Student: The target is mRNA interferase, with this sequence: MARVEIKRGDVFFADLSPVVGSEQGGMRPVLIIQNNVGNHYSPTVIVAAITARIEKPKMPTHVGISAARTGIERDSVILLEQIRTIDKQRLKDQVTHLDVQTMAAVDAALATSIGLGDRSRKKRPSRKVHSTSKQAHS

The starting binder is a nanobody, numbered sequentially along its chain: EVQLVESGGRLVRTGGSLRLSCAASGSVSSIFYMGWFRQAPGKEREVVALIFSKSGFTWHADFVKGRFTISRDNAKNTVYLQMNSLKPEDTAVYYCAARLYGSKKRYWGQGTQVTVSS

This is the structural model for those sequences.
């Protein structure tokens, strides 16, 4: 699919083989997590693996997605610890596109996975420098 | 606006083979993919295999890989599921499904029973 338009939040089938050890491989759904400038201009994309085989405890790097809400073929988990850069040639057909709320959860899990600060604590708006720091006391 | 008619389900012995067929009619040019799902008693319906209309790309669930093969005859608007090395665990109602471009909704056939005996 050389001329397929690719957007962040799209889910494609992709061939992730070969792999080594605990890497998620095989022909499976993947989530496009690369920014859309890169998606347009680069020959490669950054993806997170999706699996339907999770019956394990949920990790902070996992995001659940339901078949009913997303149009994916079965209930699945996005694994933000299983991210890869792959050539666009590995992408097959697009399955669906995830909504804004799901992508917000993905963003938080991705930040956790790659060691970017505590995203939950950065929700508060920044505060202006207060002019009262100039007041003379006692 | 797509109608799907399955056929071919029957009783077979363990280790046997069977081919299911699904004929599509109606708005067949709008079909994004066709595929097979199955549902065993007391279990949720699960995807078995998909074939994408434009690209011809096929996908098979891990539990059937190497044993089942989805294929298509474009002239007849028919998809097939060749099932080899059948096991009692494959016993289920098999449903043909189609998804149309631009929709998250799937169309379903009536189902065809496959029973694998010891």
């Amino acid at each position: 699919m050389a001329r397929v338009e690719i957007k962040r939040g799209d889910v494609f089938f992709a061939d992730l083989s070969p792999v080594v050890g605990s890497e998620q491989g095989g022909m499976r759904p993947v989530l496009i997590i690369q920014n859309n400038v890169g998606n347009h201009y680069s020959p490669t994309v950054i993806v997170a693996a999706i699996t339907a085989r999770i019956e394990k405890p949920k990790m902070p790097t996992h995001v659940g997605i339901s078949a009913a809400r997303t149009g994916i073929e079965r209930d699945s988990v996005i694994l933000l610890e299983q991210i890869r850069t792959i050539d666009k040639q590995r992408l097959k057909d697009q399955v669906t596109h995830l909504d804004v709320q799901t992508m917000a959860a993905v963003d938080a899990a991705l930040a956790t996975s790659i060691g970017l600060g505590d995203r939950s604590r950065k929700k508060r708006p920044s505060r202006k420098v207060h002019s009262t720091s100039k007041q003379a006391h006692s | 606006e797509v109608q799907l008619v399955e056929s071919g389900g029957r009783l077979v012995r363990t280790g046997g083979s069977l081919r299911l067929s699904c004929a599509a009619s109606g708005s067949v040019s709008s079909i994004f993919y066709m595929g097979w799902f199955r549902q065993a008693p007391g279990k949720e319906r699960e995807v078995v295999a998909l074939i994408f209309s434009k690209s011809g790309f096929t996908w098979h669930a891990d539990f059937v890989k190497g044993r089942f093969t989805i294929s298509r005859d474009n002239a007849k608007n028919t998809v097939y599921l060749q099932m080899n090395s059948l096991k009692p665990e494959d016993t289920a109602v098999y449903y043909c499904a189609a998804r149309l471009y631009g929709s998250k909704k799937r169309y379903w056939g009536q189902g065809t029973q496959v029973t694998v005996s010891s």

Tutor: The structures and effects we discuss are computed predictions, plausible but untested by experiment.

Student: What happens with Trp59→Arg in the binder's CDR2?

Tutor: Trp59 lies against the target's Phe13 and Met27 and hydrogen-bonds to the Met27 backbone. The change is expected to reduce affinity, so tryptophan stays. The variant cannot be placed reliably, perhaps because a charged side chain covers this greasy patch poorly.

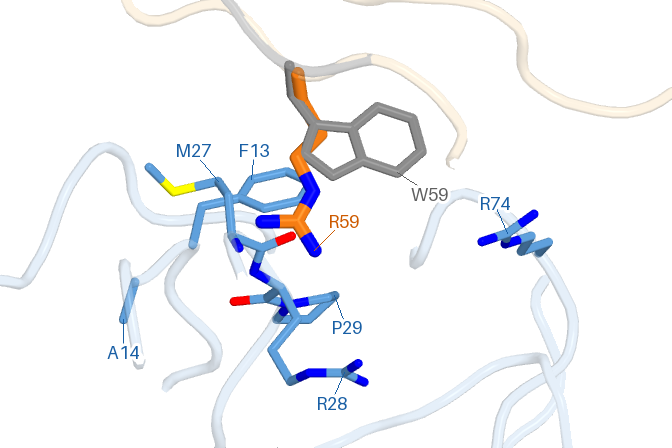
Trp59→Arg overlaid on the earlier pose near target Phe13, Met27 and Arg74, with the old side chain gray, the new one orange and target residues blue. Only one of the repeated predictions is pictured each time, with dashes for its possible hydrogen bonds; a bond that most other predictions lack is treated as absent in the text.

Student: And Leu50→Tyr, also in CDR2?

Tutor: Leu50 touches target Phe13 and Glu73. This variant comes out behind the starting design in the prediction. Its placement is uncertain, though the larger ring may not fit the space leucine fills.

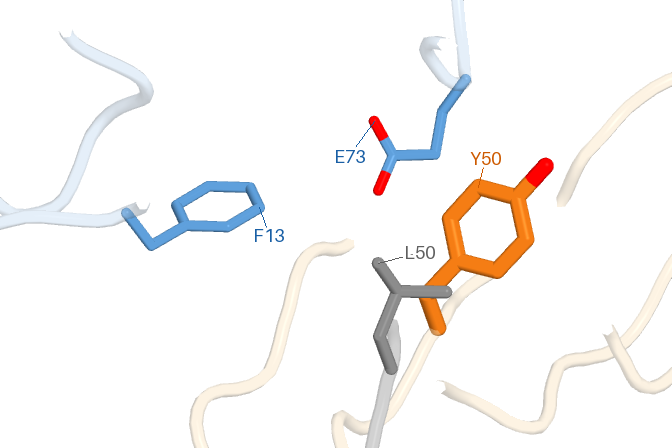
Leu50→Tyr beside target Phe13 and Glu73.

Student: What about Phe32→Lys in CDR1?

Tutor: Phe32 rests on Gln94 of the target. The variant is expected to be a far stronger binder and becomes the incumbent, the design that further changes build on. Lys32 hydrogen-bonds to the backbone of target Gln94 and Val95, suggesting that exposed carbonyls here suit an amine better than a ring. Elsewhere, binder Trp59 gains contact with target Arg74, and binder Arg99 bonds to target Thr96.

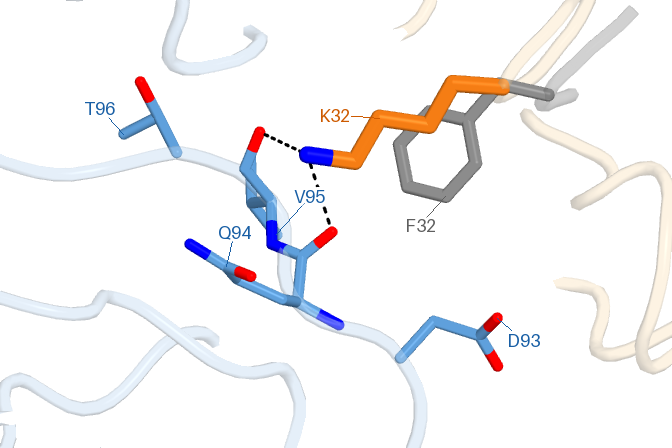
Phe32→Lys with the target stretch from Asp93 to Thr96.

Student: How does Lys32→Asn compare?

Tutor: It replaces the lysine reaching those backbone groups, and the modelled interface deteriorates. Asn32 keeps the bond to target Gln94 but misses Val95, probably because it is shorter. Binder Lys104 also loses its bond to the target's His97 backbone. Lys32 stays.

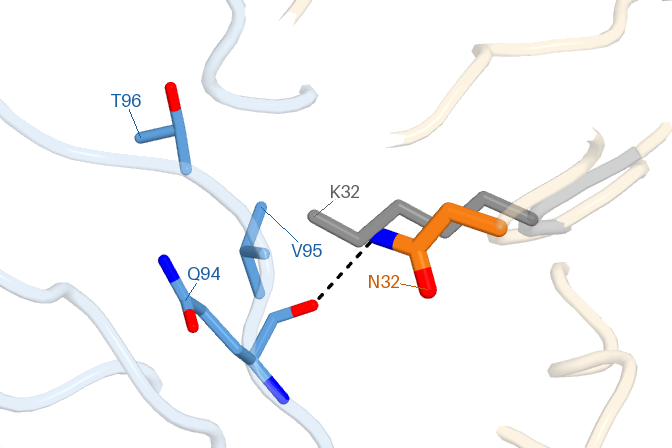
Lys32→Asn near target Gln94, Val95 and Thr96.

Student: Suppose Leu50→Lys comes together with Arg99→Tyr?

Tutor: Leu50 sits against target Phe13 and Glu73, while Arg99 in CDR3 bonds to the target's Thr96 and the backbone of Gly71 and Val95. The pair is predicted to impair binding severely. No dependable pose emerges. Burying a charge beside Phe13 or removing arginine's hydrogen-bond donors could be responsible, but their effects cannot be separated.

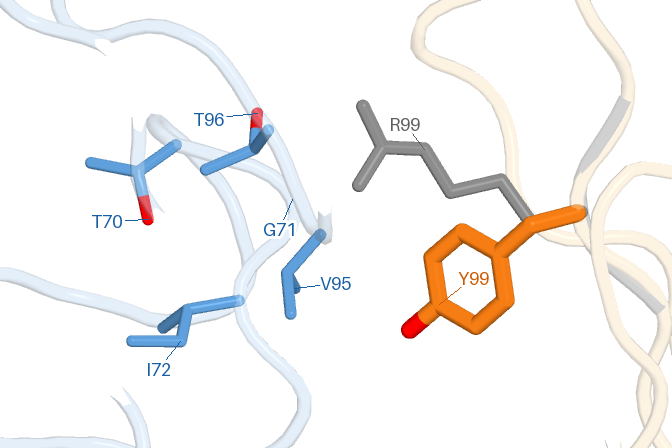
Arg99→Tyr overlaid on the earlier pose, near target Gly71, Val95 and Thr96.

Student: What does Phe57→Tyr do?

Tutor: Phe57, in CDR2, nestles among target Phe13, Met27, Lys92 and Asp93. The variant is expected to be a much weaker binder. Without a trustworthy pose, I can only suggest that the added hydroxyl is crowded or buried without a partner.

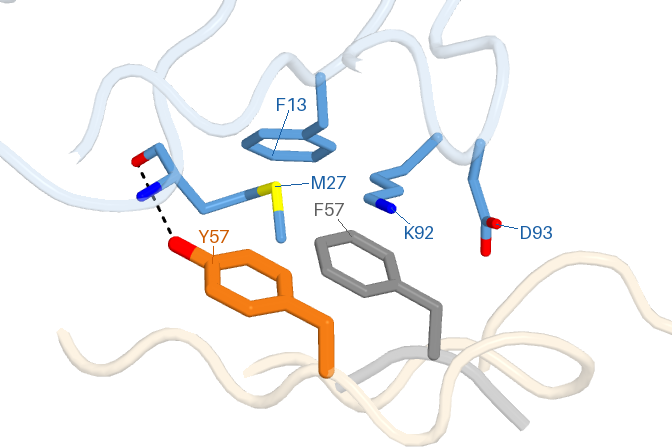
Phe57→Tyr among target Phe13, Met27, Lys92 and Asp93.

Student: And Tyr101→Arg with Lys105→Glu, in CDR3?

Tutor: Neither original residue keeps steady contact with the target. Predicted binding is essentially unchanged, and the incumbent stays. The replacements make no lasting contact either, which probably explains why the altered charges matter so little.

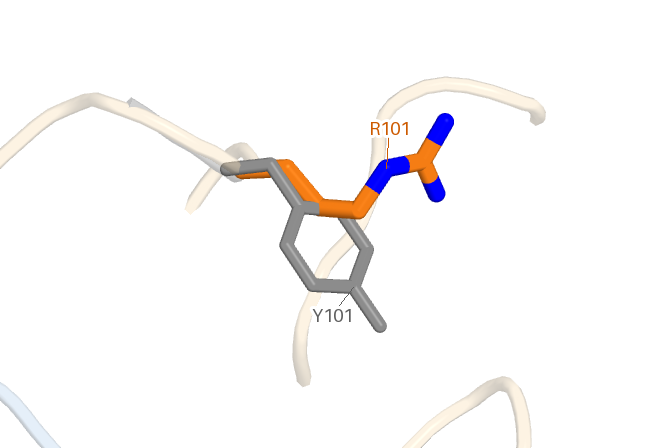
Tyr101→Arg, with no target residue close enough to draw.

Student: How about Tyr33→Asn with Phe52→Trp?

Tutor: Tyr33 in CDR1 only grazes target Gly71, and Phe52 in CDR2 leans on target Phe13 and Asp93. The prediction puts this variant about level with the incumbent, so neither change is kept.

Asn33 has no stable partner, while Trp52 retains the old contacts, reaches target Val95 and bonds to the Gln94 backbone. Binder Lys32 engages Gln94 further, and binder Arg106 bonds to the Gly71 backbone. However, binder Leu50 leaves Phe13, and binder Arg99 loses its bond to target Thr96. The gains and losses may cancel.

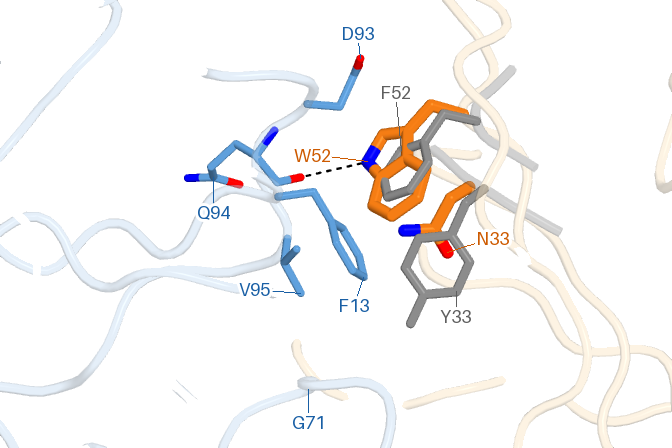
Phe52→Trp and Tyr33→Asn with target Phe13, Gly71, Asp93, Gln94 and Val95.

Student: What follows from Ser55→Tyr in CDR2?

Tutor: Ser55 hydrogen-bonds to the target's Asp93. Replacing it is expected to reduce affinity sharply. Tyr55 lies against target Val4 and Asp93, and binder Phe52 reaches target Val95, but the hydrogen bond is gone. Extra packing apparently cannot replace a small hydroxyl well placed beside a carboxylate.

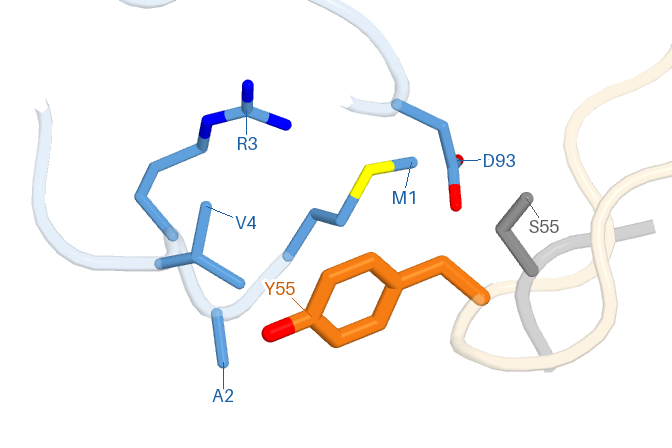
Ser55→Tyr near target Asp93 and Met1 through Val4.

Student: And if Ser55→Tyr is paired with Trp59→Phe?

Tutor: In the incumbent, Ser55 bonds to target Asp93, and Trp59 touches target Phe13 and Arg74. This variant falls far behind in the prediction and has no reliable placement. The serine change may be enough to explain that, so the effect of the smaller ring is unclear.

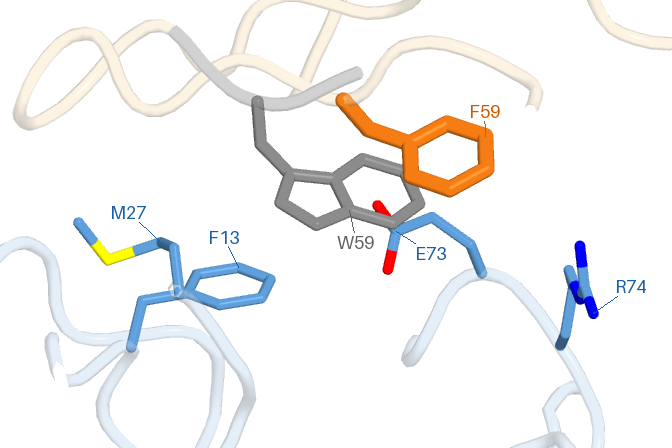
Trp59→Phe near target Phe13, Met27, Glu73 and Arg74.

Student: What about Phe52→Lys?

Tutor: That removes a ring contacting target Phe13 and Asp93, and it is predicted to impair binding greatly. Lysine could in principle pair with aspartate, but no convincing pose supports this. The aromatic contact with Phe13 probably matters more.

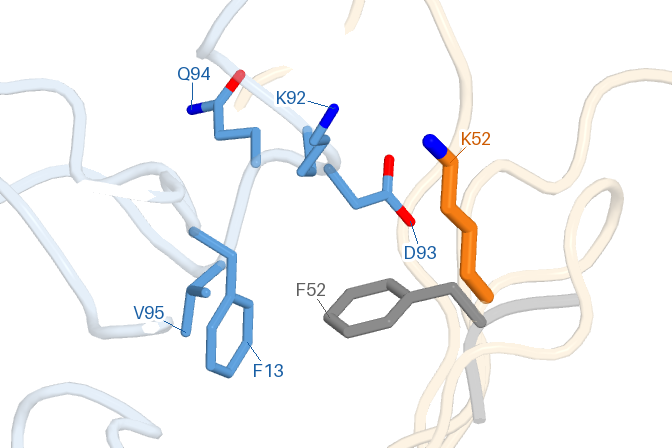
Phe52→Lys beside target Phe13 and Lys92 through Val95.

Student: How does Ser53→Leu fare?

Tutor: Ser53 is in CDR2 but has no consistent target contact. The change is expected to enhance affinity, giving a new incumbent. Leu53 makes no steady contact either, although binder Trp59 now touches target Met27 again. The loop may settle differently, but the contacts offer no direct explanation.

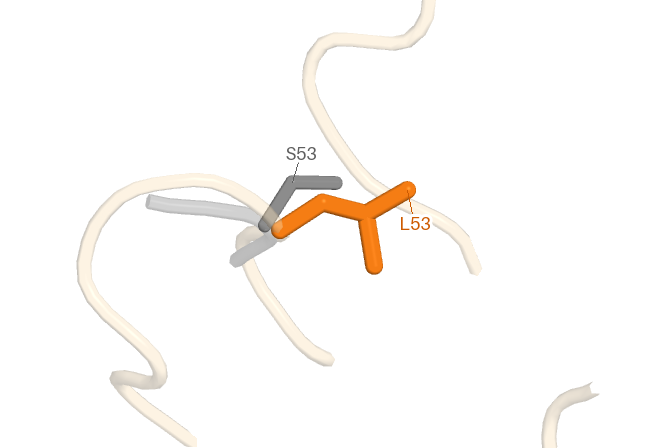
Ser53→Leu, with no target residue within drawing distance.

Student: What happens with Tyr33→Arg plus Lys104→Arg?

Tutor: In this incumbent, Tyr33 bonds to the target's Gly71 backbone. Lys104, in CDR3, touches target Thr70 and bonds to Thr96 and the His97 backbone. The modelled interface improves, and both changes are carried forward.

Arg33 forms a salt bridge with target Glu73, bonds to the backbone of Gly71 and Val95, and rests on Val95. Arg104 keeps Thr70 and His97 but trades Thr96 for the target's Arg69 backbone. Binder Phe37 and Arg106 gain contact with Glu73, and Arg106 bonds to the Gly71 backbone, while binder Lys32 releases Val95. Arginine's broad, charged tip probably suits these clustered oxygens, though neither change can be credited alone.

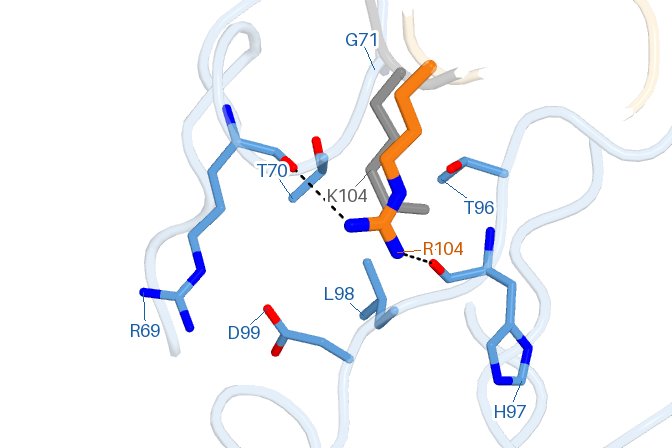
Lys104→Arg near target Arg69, Thr70, Thr96 and His97.

Student: And Phe52→Tyr?

Tutor: Phe52 still lies against target Phe13 and Asp93. The variant is expected to be a weaker binder, so phenylalanine stays. Tyr52 preserves that packing and adds a hydrogen bond to target Glu73, but binder Arg33 loses its bond to target Gly71 and its hold on Val95. The hydroxyl seems to gain its bond at a neighbor's expense.

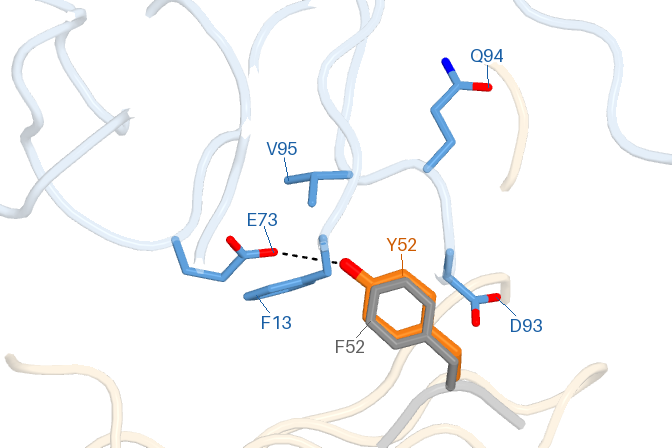
Phe52→Tyr with target Phe13, Glu73, Asp93 and Val95.

Student: What about Phe57→Ile with Arg104→His?

Tutor: Phe57 contacts target Phe13, Met27, Lys92 and Asp93, and Arg104 engages target Arg69, Thr70 and His97. The modelled interface deteriorates markedly. Ile57 retains only Lys92, and His104 has no steady partner. Both replacements probably lack the necessary reach, though their shares of the loss are unknown.

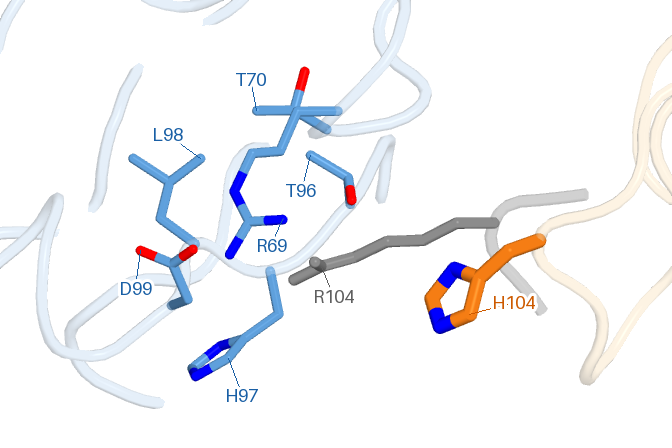
Arg104→His near target Arg69, Thr70 and His97.

Student: Which design comes out best overall?

Tutor: The one carrying Phe32→Lys, Tyr33→Arg, Ser53→Leu and Lys104→Arg. It is expected to be a far stronger binder than the starting design, and its interface is predicted with confidence.

Its sequence is: EVQLVESGGRLVRTGGSLRLSCAASGSVSSIKRMGWFRQAPGKEREVVALIFLKSGFTWHADFVKGRFTISRDNAKNTVYLQMNSLKPEDTAVYYCAARLYGSRKRYWGQGTQVTVSS

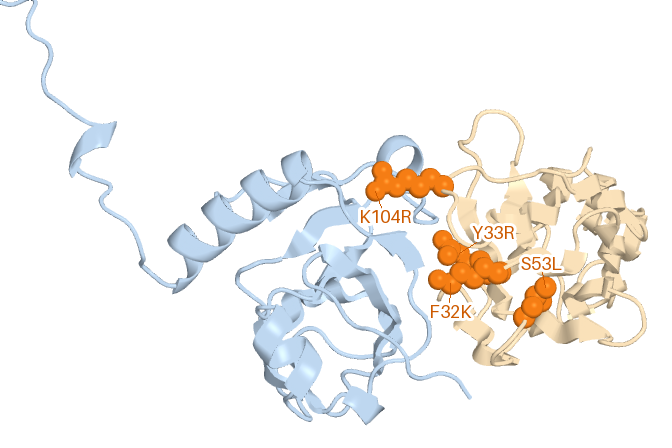
The whole final complex, with the target pale blue, the binder pale orange and side chains that differ from the start as orange spheres.

Student: So what does this target want from a binder?

Tutor: Around target Phe13, the predictions favor closely fitting hydrophobic side chains: binder Leu50, Phe52, Phe57 and Trp59, with a small Ser55 bonding to target Asp93. Tryptophan at binder position 52 appears tolerable, at least alongside Asn33, and leucine is favored at 53 despite making no steady contact.

For the target's Glu73 and its backbone at Arg69, Gly71, Gln94, Val95 and His97, they favor long, positively charged hydrogen-bond donors: binder Lys32, Arg33, Arg99, Arg104 and Arg106.

They argue against shortening Lys32, putting positive charges into the hydrophobic cluster, or placing tyrosine at binder positions 50, 52, 55 or 57, even where it offers a new contact.